# Reshaping an antibody interface on a DUF488 family protein

The binder in this tutorial, an antibody Fv, covers a mostly helical surface on a DUF488 family protein from the Terrabacteria group. Leucines lie there among arginines and acidic side chains, with both ends of the target chain close by.

Target sequence: MTSTQVRVQRVYDTRRADGGARVLVDRVWPRGISKKDLHLDDWNSDVAPSSGLRKWYGHDPGKFAEFRRRYHAELREPNARQALERLLDQARDGVLVLLTATKDVEHSHAAVLADLLQR

Starting antibody: VH: EVQLVQSGAEVKKPGSSVKVSCKASGGIFRLYAYSWVRQAPGQGLEWMGGILSIIDFANYAQKFQGRVTITADESTSTAYMELSSLRSEDTAVYYCARPGSGSGLQPWELLSWGQGTLVTVSS VL: NFMLTQPHSVSESPGKTVTISCTRSSGSIGSNYVYWYQQRPGSAPTTVIYRNSNRPSGVPDRFSGSIDSSSNSASLTISGLKTEDEADYYCQSFDSSVESAVFGGGTKLTVL

Predicted complex (target, then binder):
């Protein structure tokens, strides 16, 4: 029996975990980072919230519960489901590191994804 | 190794409902789809629908839309299929099935099968 | 929506080879994976071929699956036929337009 380990890390965080798949889950490429410096295994932009949802949320922690509800609904759309399937496959193989540029990681879409995958 | 163990046979009257359970072992329950297939006596296999419990998303074959509800309980590792407004033509063996590890959210990949549950609808 | 058509029955002698066809009515057979299921009388189905040509652990290598784009069909081939292979066989694929699994009507294999 193998448990899944899912971690969230900012792309600007210099700490490096040993092993595991490194997957960027932002829709837009992070400013100031080149692809060669980030050491990605995958860029899964289709799993990210829509631009409209991201703008509405504005990273307001007071809106997080409603953001989570709306983001879960977006994950049911066909393209997002397919992107989530890829992410689940990567999580099944061991440690998965979700990368995001979002400053408040605890109130990010990456935290929502980690909770879904880790539970 | 995957095991899918279903609830026992049921005898139901027309107009009632039945809820069949499918307890899964092997693997992390929420990372898989769970699908339901039925087979009337002497007939072929018929896909009813499936559920992706991780995002609480169920999909149903058009024929069963409105009468079938497929749910999952992660805490007991159990999927359920409930069929309402039963008719005599709903007499069938009902099977649950699950995909392989490399395609866990694909409800059309039926690699592990439950033993089946006979539901008999008679007056 | 498409249908998968199988012969109603086939028969062959022990030791010989049988092929069961599965023809897709519209769209390409290659658009989605094909699966094959064996069902012995009184038993649940078991999967003998997944994703066109792969065998699950425990399925003998005398079972093989193939795709033929020119006839728009899939085939299950059983070589070295044994009496224990007598069963119903179903093909199945995915219809992305309605997000549903589609089964063929099934083929009764008799081993004479």
């Amino acid at each position: 029996m193998t448990s899944t380990q899912v971690r969230v890390q900012r792309v600007y965080d210099t700490r490096r975990a040993d092993g595991g798949a490194r997957v960027l889950v932002d829709r837009v490429w992070p400013r100031g980072i080149s692809k060669k410096d980030l050491h990605l295994d995958d860029w899964n932009s289709d799993v990210a919230p829509s631009s409209g949802l991201r703008k509405w949320y504005g990273h307001d922690p007071g809106k997080f519960a409603e953001f989570r509800r709306r983001y879960h609904a977006e994950l049911r759309e066909p393209n997002a489901r397919q992107a989530l399937e890829r992410l689940l496959d990567q999580a099944r193989d061991g440690v998965l590191v979700l990368l995001t540029a979002t400053k408040d990681v605890e109130h990010s879409h990456a935290a929502v994804l980690a909770d879904l995958l880790q539970r | 190794e995957v095991q899918l163990v279903q609830s026992g046979a049921e005898v139901k009257k027309p107009g009632s409902s039945v809820k069949v359970s499918c307890k899964a072992s092997g693997g992390i329950f929420r990372l898989y789809a769970y699908s339901w297939v039925r087979q009337a006596p002497g007939q072929g296999l018929e896909w009813m629908g499936g559920i992706l419990s991780i995002i609480d998303f169920a999909n149903y074959a058009q024929k069963f839309q409105g009468r079938v509800t497929i749910t999952a309980d992660e805490s007991t590792s159990t999927a359920y299929m409930e069929l309402s407004s039963l008719r005599s033509e709903d007499t069938a063996v009902y099977y649950c099935a699950r995909p392989g590890s490399g395609s866990g959210l694909q409800p059309w990949e039926l690699l592990s099968w439950g033993q089946g549950t006979l539901v008999t609808v008679s007056s | 929506n498409f249908m998968l058509t199988q012969p109603h029955s086939v028969s062959e002698s022990p030791g010989k080879t049988v092929t069961i066809s599965c023809t897709r009515s519209s769209g390409s057979i290659g658009s989605n994976y094909v699966y094959w299921y064996q069902q012995r009388p009184g038993s649940a189905p078991t999967t003998v071929i997944y994703r066109n040509s792969n065998r699950p652990s425990g399925v003998p290598d005398r079972f093989s699956g193939s795709i033929d784009s020119s006839s728009n069909s899939a085939s299950l081939t059983i070589s070295g036929l044994k009496t224990e292979d007598e069963a119903d066989y179903y093909c199945q694929s995915f219809d992305s337009s309605v997000e549903s699994a589609v089964f063929g009507g099934g083929t009764k294999l008799t081993v004479l």

Every structure and outcome here is a computed view of the interface, and none was measured in a laboratory. Antibody residues are marked HC for the heavy chain or LC for the light chain, and are numbered sequentially along each chain. Each round makes one substitution in the best design so far and is judged against that design.

## Round 1: LC E99->D

What happens when an acidic side chain in CDR-L3 is shortened? LC E99->D is predicted to be tolerated, with no real change, so the starting design stays. Aspartate forms a salt bridge with target R81 just as glutamate does, suggesting that the flexible arginine can meet either length.

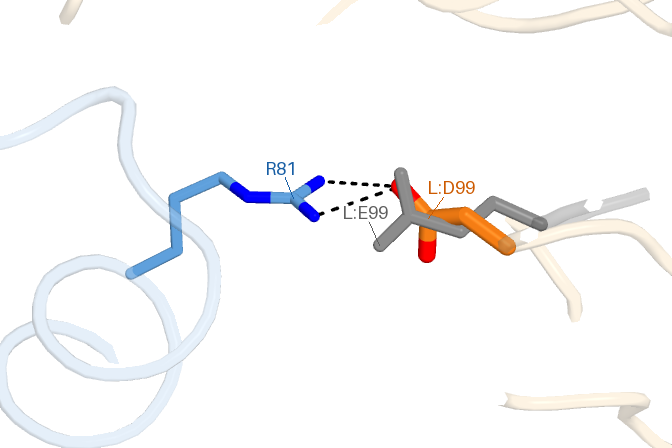
LC E99->D beside target R81, with the old side chain in gray, the new one in orange and the target in blue. In every panel, a dashed line is a polar contact in that particular model; the discussion ignores those that don't recur across predictions.

## Round 2: HC R30->K

Can lysine stand in for arginine in CDR-H1? HC R30->K is predicted to be neutral and is not carried forward. Arginine hydrogen-bonds to the target backbone from L116 through R119 and rests against Q118 and R119. Lysine keeps the bonds to target L116 and Q118, while HC I28 gains contact with target R119. Either long, positive side chain seems to suit this helix end, where backbone carbonyls are typically exposed.

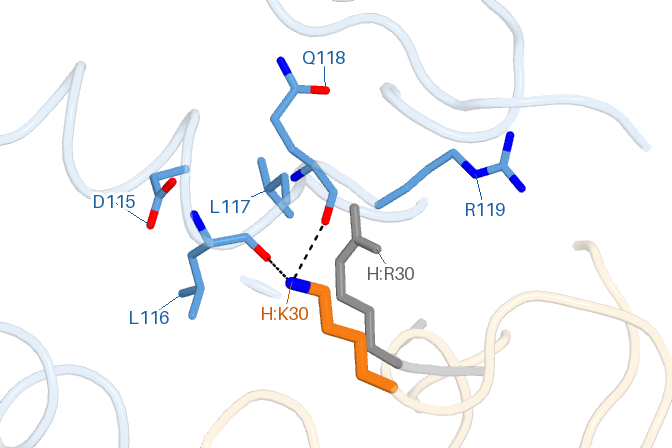
HC R30->K with target residues D115 through R119.

## Round 3: HC R30->Q

How does an uncharged hydrogen-bond donor fare there? HC R30->Q is predicted to be damaging, so arginine remains. The variant cannot be placed reliably on the target, leaving its contacts unknown. Glutamine may lack the reach and charge with which arginine engages the target backbone at L116 through R119.

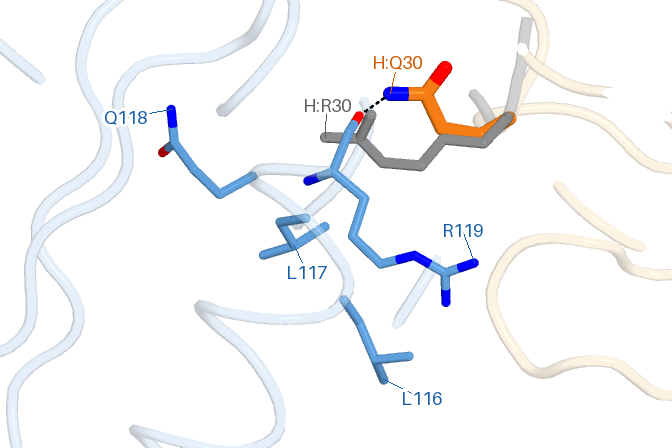
HC R30->Q with target L116, L117, Q118 and R119.

## Round 4: HC R30->I

What about a hydrophobic residue at the same position? The prediction for HC R30->I is damaging, and the substitution is dropped. No dependable model of the complex emerges, but an isoleucine side chain cannot donate the hydrogen bonds that arginine offers the target's last residues, which is a plausible cause.

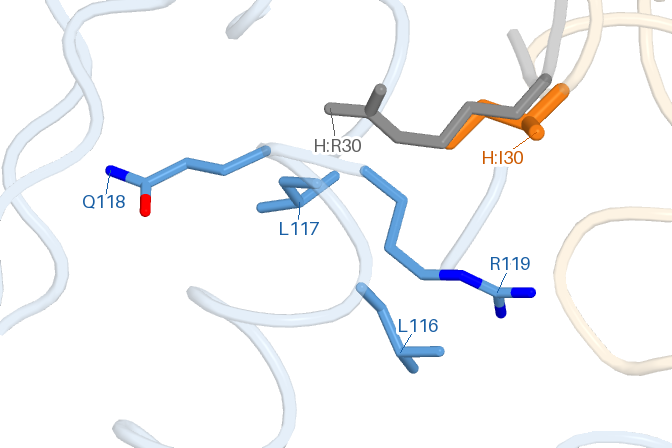
HC R30->I near target residues L116 through R119.

## Round 5: HC I55->T

Can threonine replace an isoleucine in CDR-H2? HC I55->T is predicted to be damaging and is set aside. Isoleucine lies against target L75, R76 and R81, with a backbone hydrogen bond to R76. The variant's position is uncertain. Threonine is similarly branched but smaller and more polar, so it may cover the leucine and the arginines' carbon stems less well.

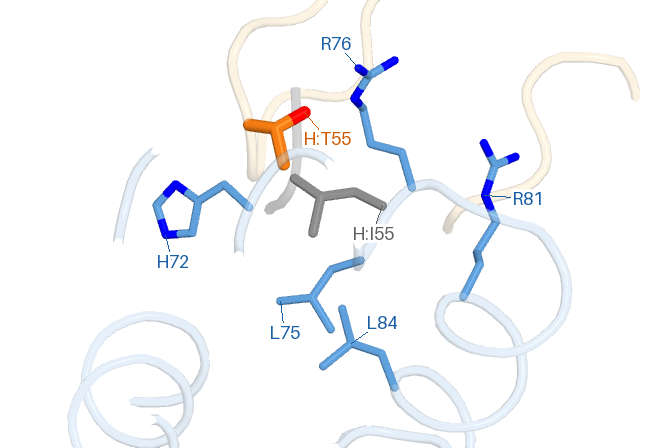
HC I55->T among target H72, L75, R76, R81 and L84.

## Round 6: HC L105->N

What follows when a CDR-H3 leucine becomes a small amide? HC L105->N is predicted to be strongly advantageous, and the variant becomes the best design so far.

Leucine touches target E85 and L88, whereas asparagine lies against target R92 and hydrogen-bonds to it. CDR-H1 gains contacts too: HC I28 meets target T4, and HC L31 meets target A91 and R92. The benefit may therefore come from both the new polar partnership and a wider resettling of the antibody.

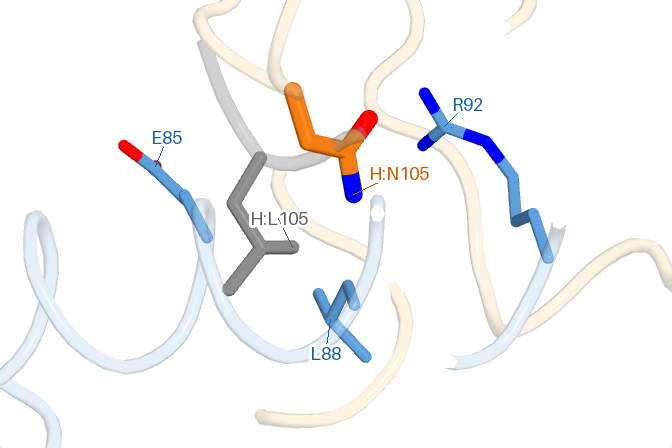
HC L105->N with target E85, L88 and R92, the old binder overlaid on the new pose.

## Round 7: HC L52->F

With HC N105 in place, how does an aromatic ring fare in CDR-H2? HC L52->F is predicted to be damaging, and leucine stays. Leucine contacts target R81, E85 and L88. Phenylalanine trades E85 for target L84, and HC L31 loses touch with target A91. The ring is still hydrophobic, but its bulk may disturb the neighboring loop's fit.

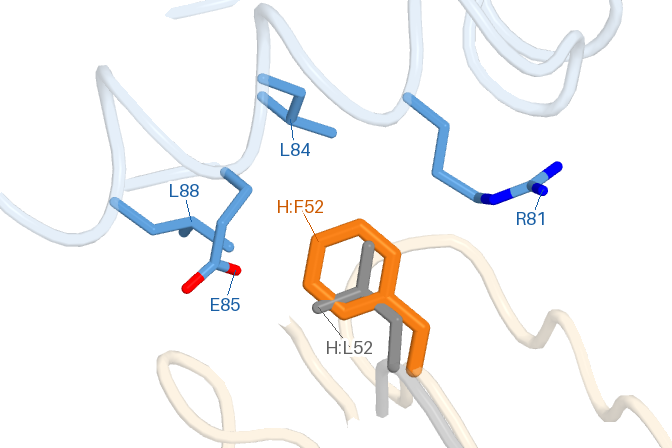
HC L52->F with target R81, L84, E85 and L88.

## Round 8: HC F57->Y

Does adding a hydroxyl to a CDR-H2 ring matter? HC F57->Y is predicted to be tolerated without a gain, so phenylalanine is retained. Both rings sit against target R76 and R81, and tyrosine adds a hydrogen bond to R81. Such a bond can bring little when it merely replaces bonds to water, as may happen here.

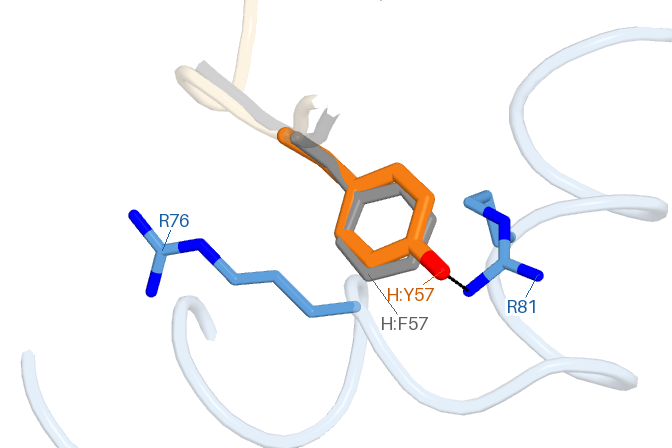
HC F57->Y beside target R76 and R81.

## Round 9: HC L52->N

How does the leucine-to-asparagine exchange play out in CDR-H2? HC L52->N is predicted to be severely damaging and is discarded. Asparagine hydrogen-bonds to target E85 but gives up leucine's close fit against target R81, E85 and L88. The bond apparently cannot repay the lost nonpolar contact. Compare round 6: the same chemical change can have opposite effects in different surroundings.

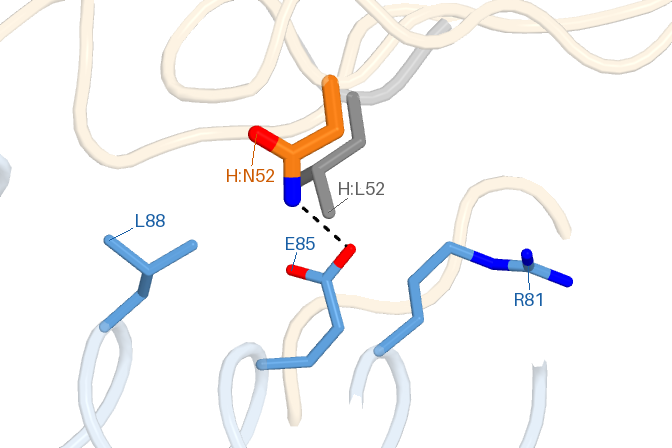
HC L52->N with target R81, E85 and L88.

## Round 10: HC I55->Q

Would a longer polar side chain suit HC position 55? A strongly damaging effect is predicted for HC I55->Q, so isoleucine remains. In the best design so far, it touches target R76, R81 and L84 and keeps its backbone bond to R76. The glutamine variant yields no trustworthy arrangement. Together with threonine, it suggests a preference for a nonpolar side chain here.

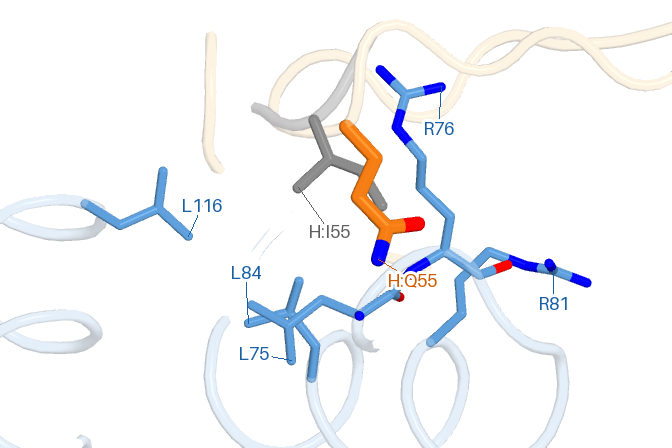
HC I55->Q with target L75, R76, R81, L84 and L116, the variant overlaid on the earlier design's pose.

## Round 11: HC F57->M

Does HC position 57 need a ring? HC F57->M is predicted to be neutral, leaving the best design so far unchanged. Methionine leans on target R76 and R81 as phenylalanine does. Nonpolar surface alongside these arginines seems to matter more than aromaticity.

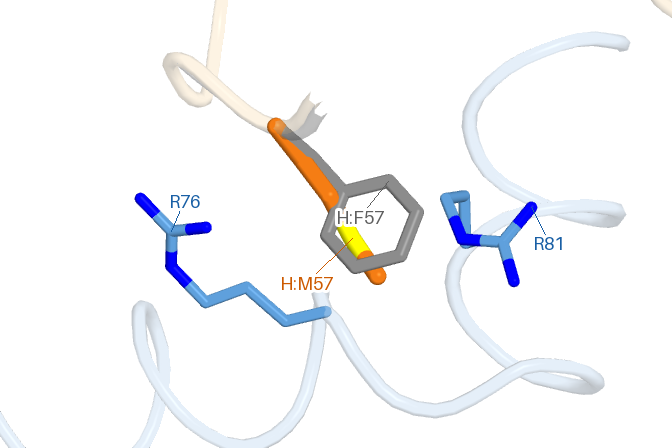
HC F57->M beside target R76 and R81.

## Round 12: HC L52->Y

What does a ring with a polar tip do at HC position 52? HC L52->Y is predicted to be damaging and is not kept. Of leucine's partners, target R81, E85 and L88, tyrosine retains only R81. HC L31 also loses target A91, as it does in round 7, again hinting that a large ring fits awkwardly.

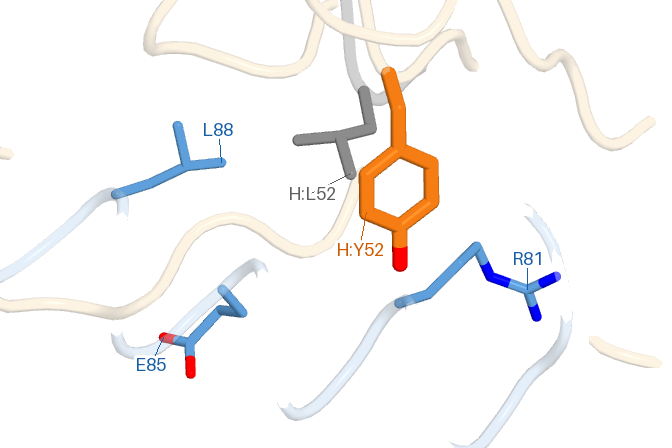
HC L52->Y with target R81, E85 and L88.

## Round 13: HC F57->E

What if the residue facing target R76 and R81 is acidic? HC F57->E is predicted to be highly damaging, so phenylalanine stays. A salt bridge might seem likely, but the variant has no reliable placement in which to look for one. Since phenylalanine, tyrosine and methionine all serve, the loss of nonpolar surface against the arginines is a reasonable explanation.

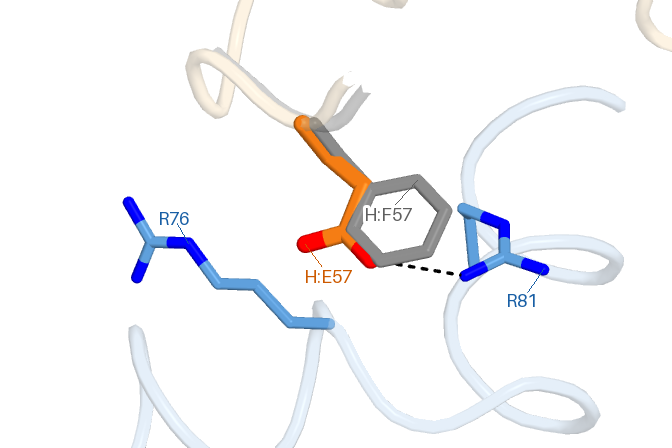
HC F57->E beside target R76 and R81.

## Round 14: HC I54->F

How does a larger hydrophobic residue fare at HC position 54 in CDR-H2? The prediction for HC I54->F is severely damaging, and it is dropped. Isoleucine nestles among target L88, L116 and L117. The variant's contacts cannot be modelled with confidence, though a rigid ring may simply be a poor match for this leucine cluster.

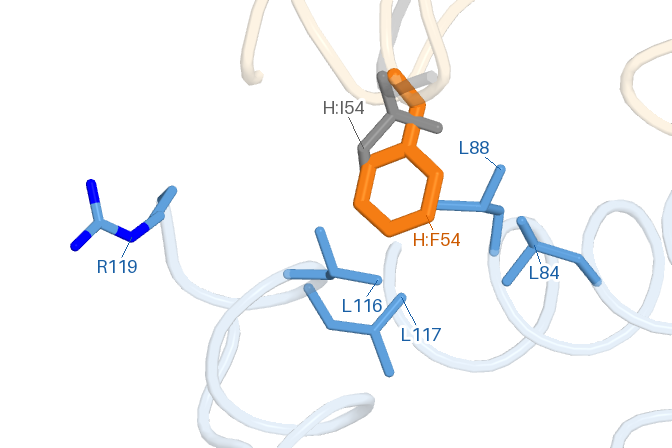
HC I54->F with target L84, L88, L116, L117 and R119.

## Round 15: HC I54->L

And if the size stays the same while the branch moves? HC I54->L is predicted to be damaging, so isoleucine is retained. Leucine keeps target L88 and L116 but misses L117, and HC L52 loses contact with target R81 and E85. The cluster appears to select for shape as well as hydrophobicity.

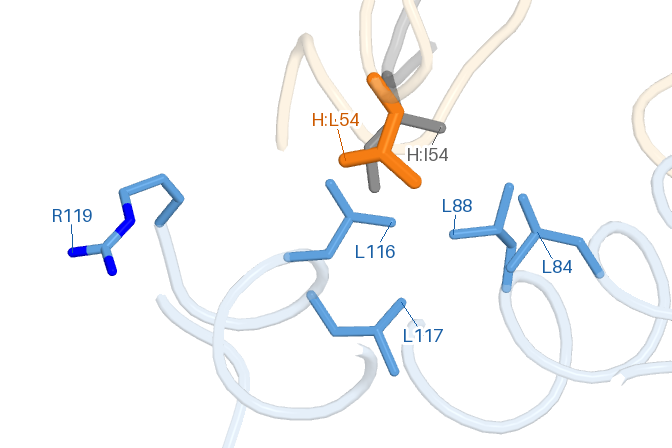
HC I54->L with target L84, L88, L116, L117 and R119.

## Round 16: HC L52->H

Can a smaller, polar ring take the place of HC L52? HC L52->H is predicted to be damaging and is left behind. Histidine preserves the contacts with target R81 and E85 and adds a hydrogen bond to E85, but loses target L88. Across the replacements tried, leucine's compact aliphatic shape seems to fit better than a ring or an amide.

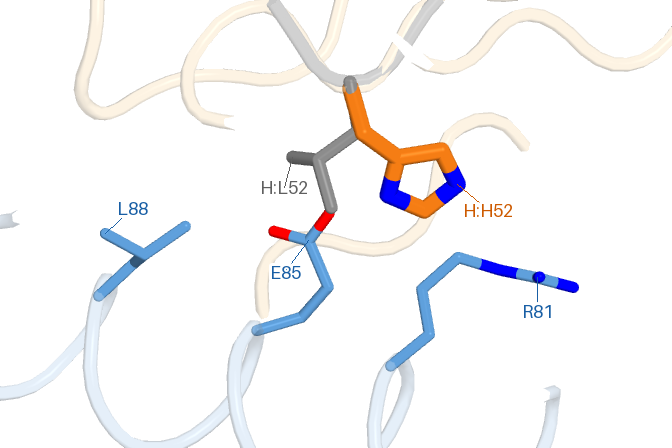
HC L52->H with target R81, E85 and L88.

## Round 17: HC L31->Y

What happens when a CDR-H1 leucine becomes tyrosine? HC L31->Y is predicted to be advantageous and is carried forward.

Tyrosine keeps leucine's contacts with target A91 and R92, including the backbone hydrogen bond to R92. It also reaches target L88 and L117 and hydrogen-bonds to the L117 backbone. Elsewhere, HC S53 gains a backbone bond to target R119, while HC I28 loses target S3 and HC L52 loses target R81. The gain plausibly comes from adding both nonpolar contact and a hydrogen bond while this position keeps its existing partners.

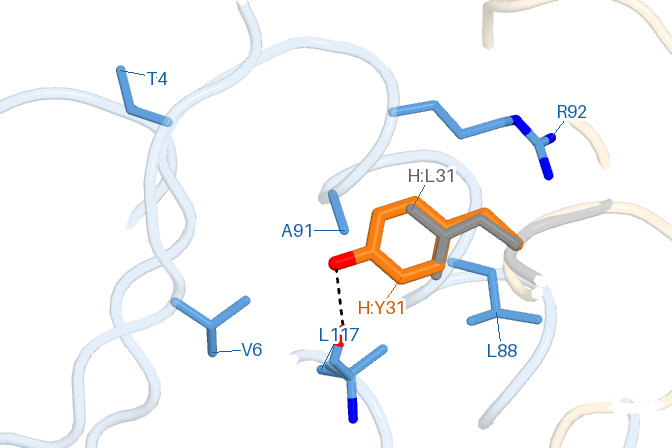
HC L31->Y with target T4, V6, L88, A91, R92 and L117.

## The resulting design

The overall best design combines HC L105->N and HC L31->Y. Together they are predicted to be strongly advantageous over the start, although confidence in the modelled interface is only moderate.

Final antibody: VH: EVQLVQSGAEVKKPGSSVKVSCKASGGIFRYYAYSWVRQAPGQGLEWMGGILSIIDFANYAQKFQGRVTITADESTSTAYMELSSLRSEDTAVYYCARPGSGSGNQPWELLSWGQGTLVTVSS VL: NFMLTQPHSVSESPGKTVTISCTRSSGSIGSNYVYWYQQRPGSAPTTVIYRNSNRPSGVPDRFSGSIDSSSNSASLTISGLKTEDEADYYCQSFDSSVESAVFGGGTKLTVL

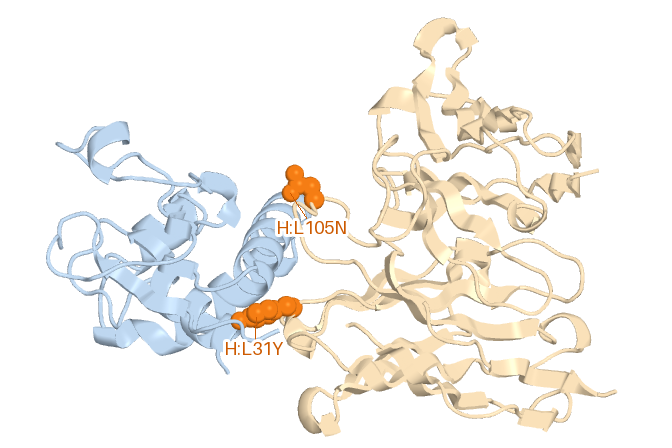
The whole final complex, with the target in pale blue, the binder in pale orange and the side chains that differ from the start as orange spheres.

## What this target wants from a binder

The predictions favor a nonpolar, closely fitted CDR-H2: leucine at HC 52 against target E85 and L88, isoleucine at HC 54 among target L88, L116 and L117, and isoleucine at HC 55 beside target L75, R76, R81 and L84. HC 57 is more permissive, accepting phenylalanine, tyrosine or methionine near target R81.

Around that core, they favor arginine or lysine at HC 30 for the target's C-terminal backbone, and tyrosine at HC 31 to span target R92 and L117. Either acidic residue at LC 99 pairs with target R81. Asparagine is much preferred to leucine at HC 105, although its direct contact with target R92 is not evident in the final model. There, CDR-H3 mainly makes backbone hydrogen bonds to target D89 and R92.

The changes predicted to be damaging are glutamine or isoleucine at HC 30, rings or asparagine at HC 52, phenylalanine or even leucine at HC 54, polar residues at HC 55, and glutamate at HC 57. In CDR-H2 especially, the predictions favor preserving the nonpolar fit over trading it for a hydrogen bond or an opposite charge.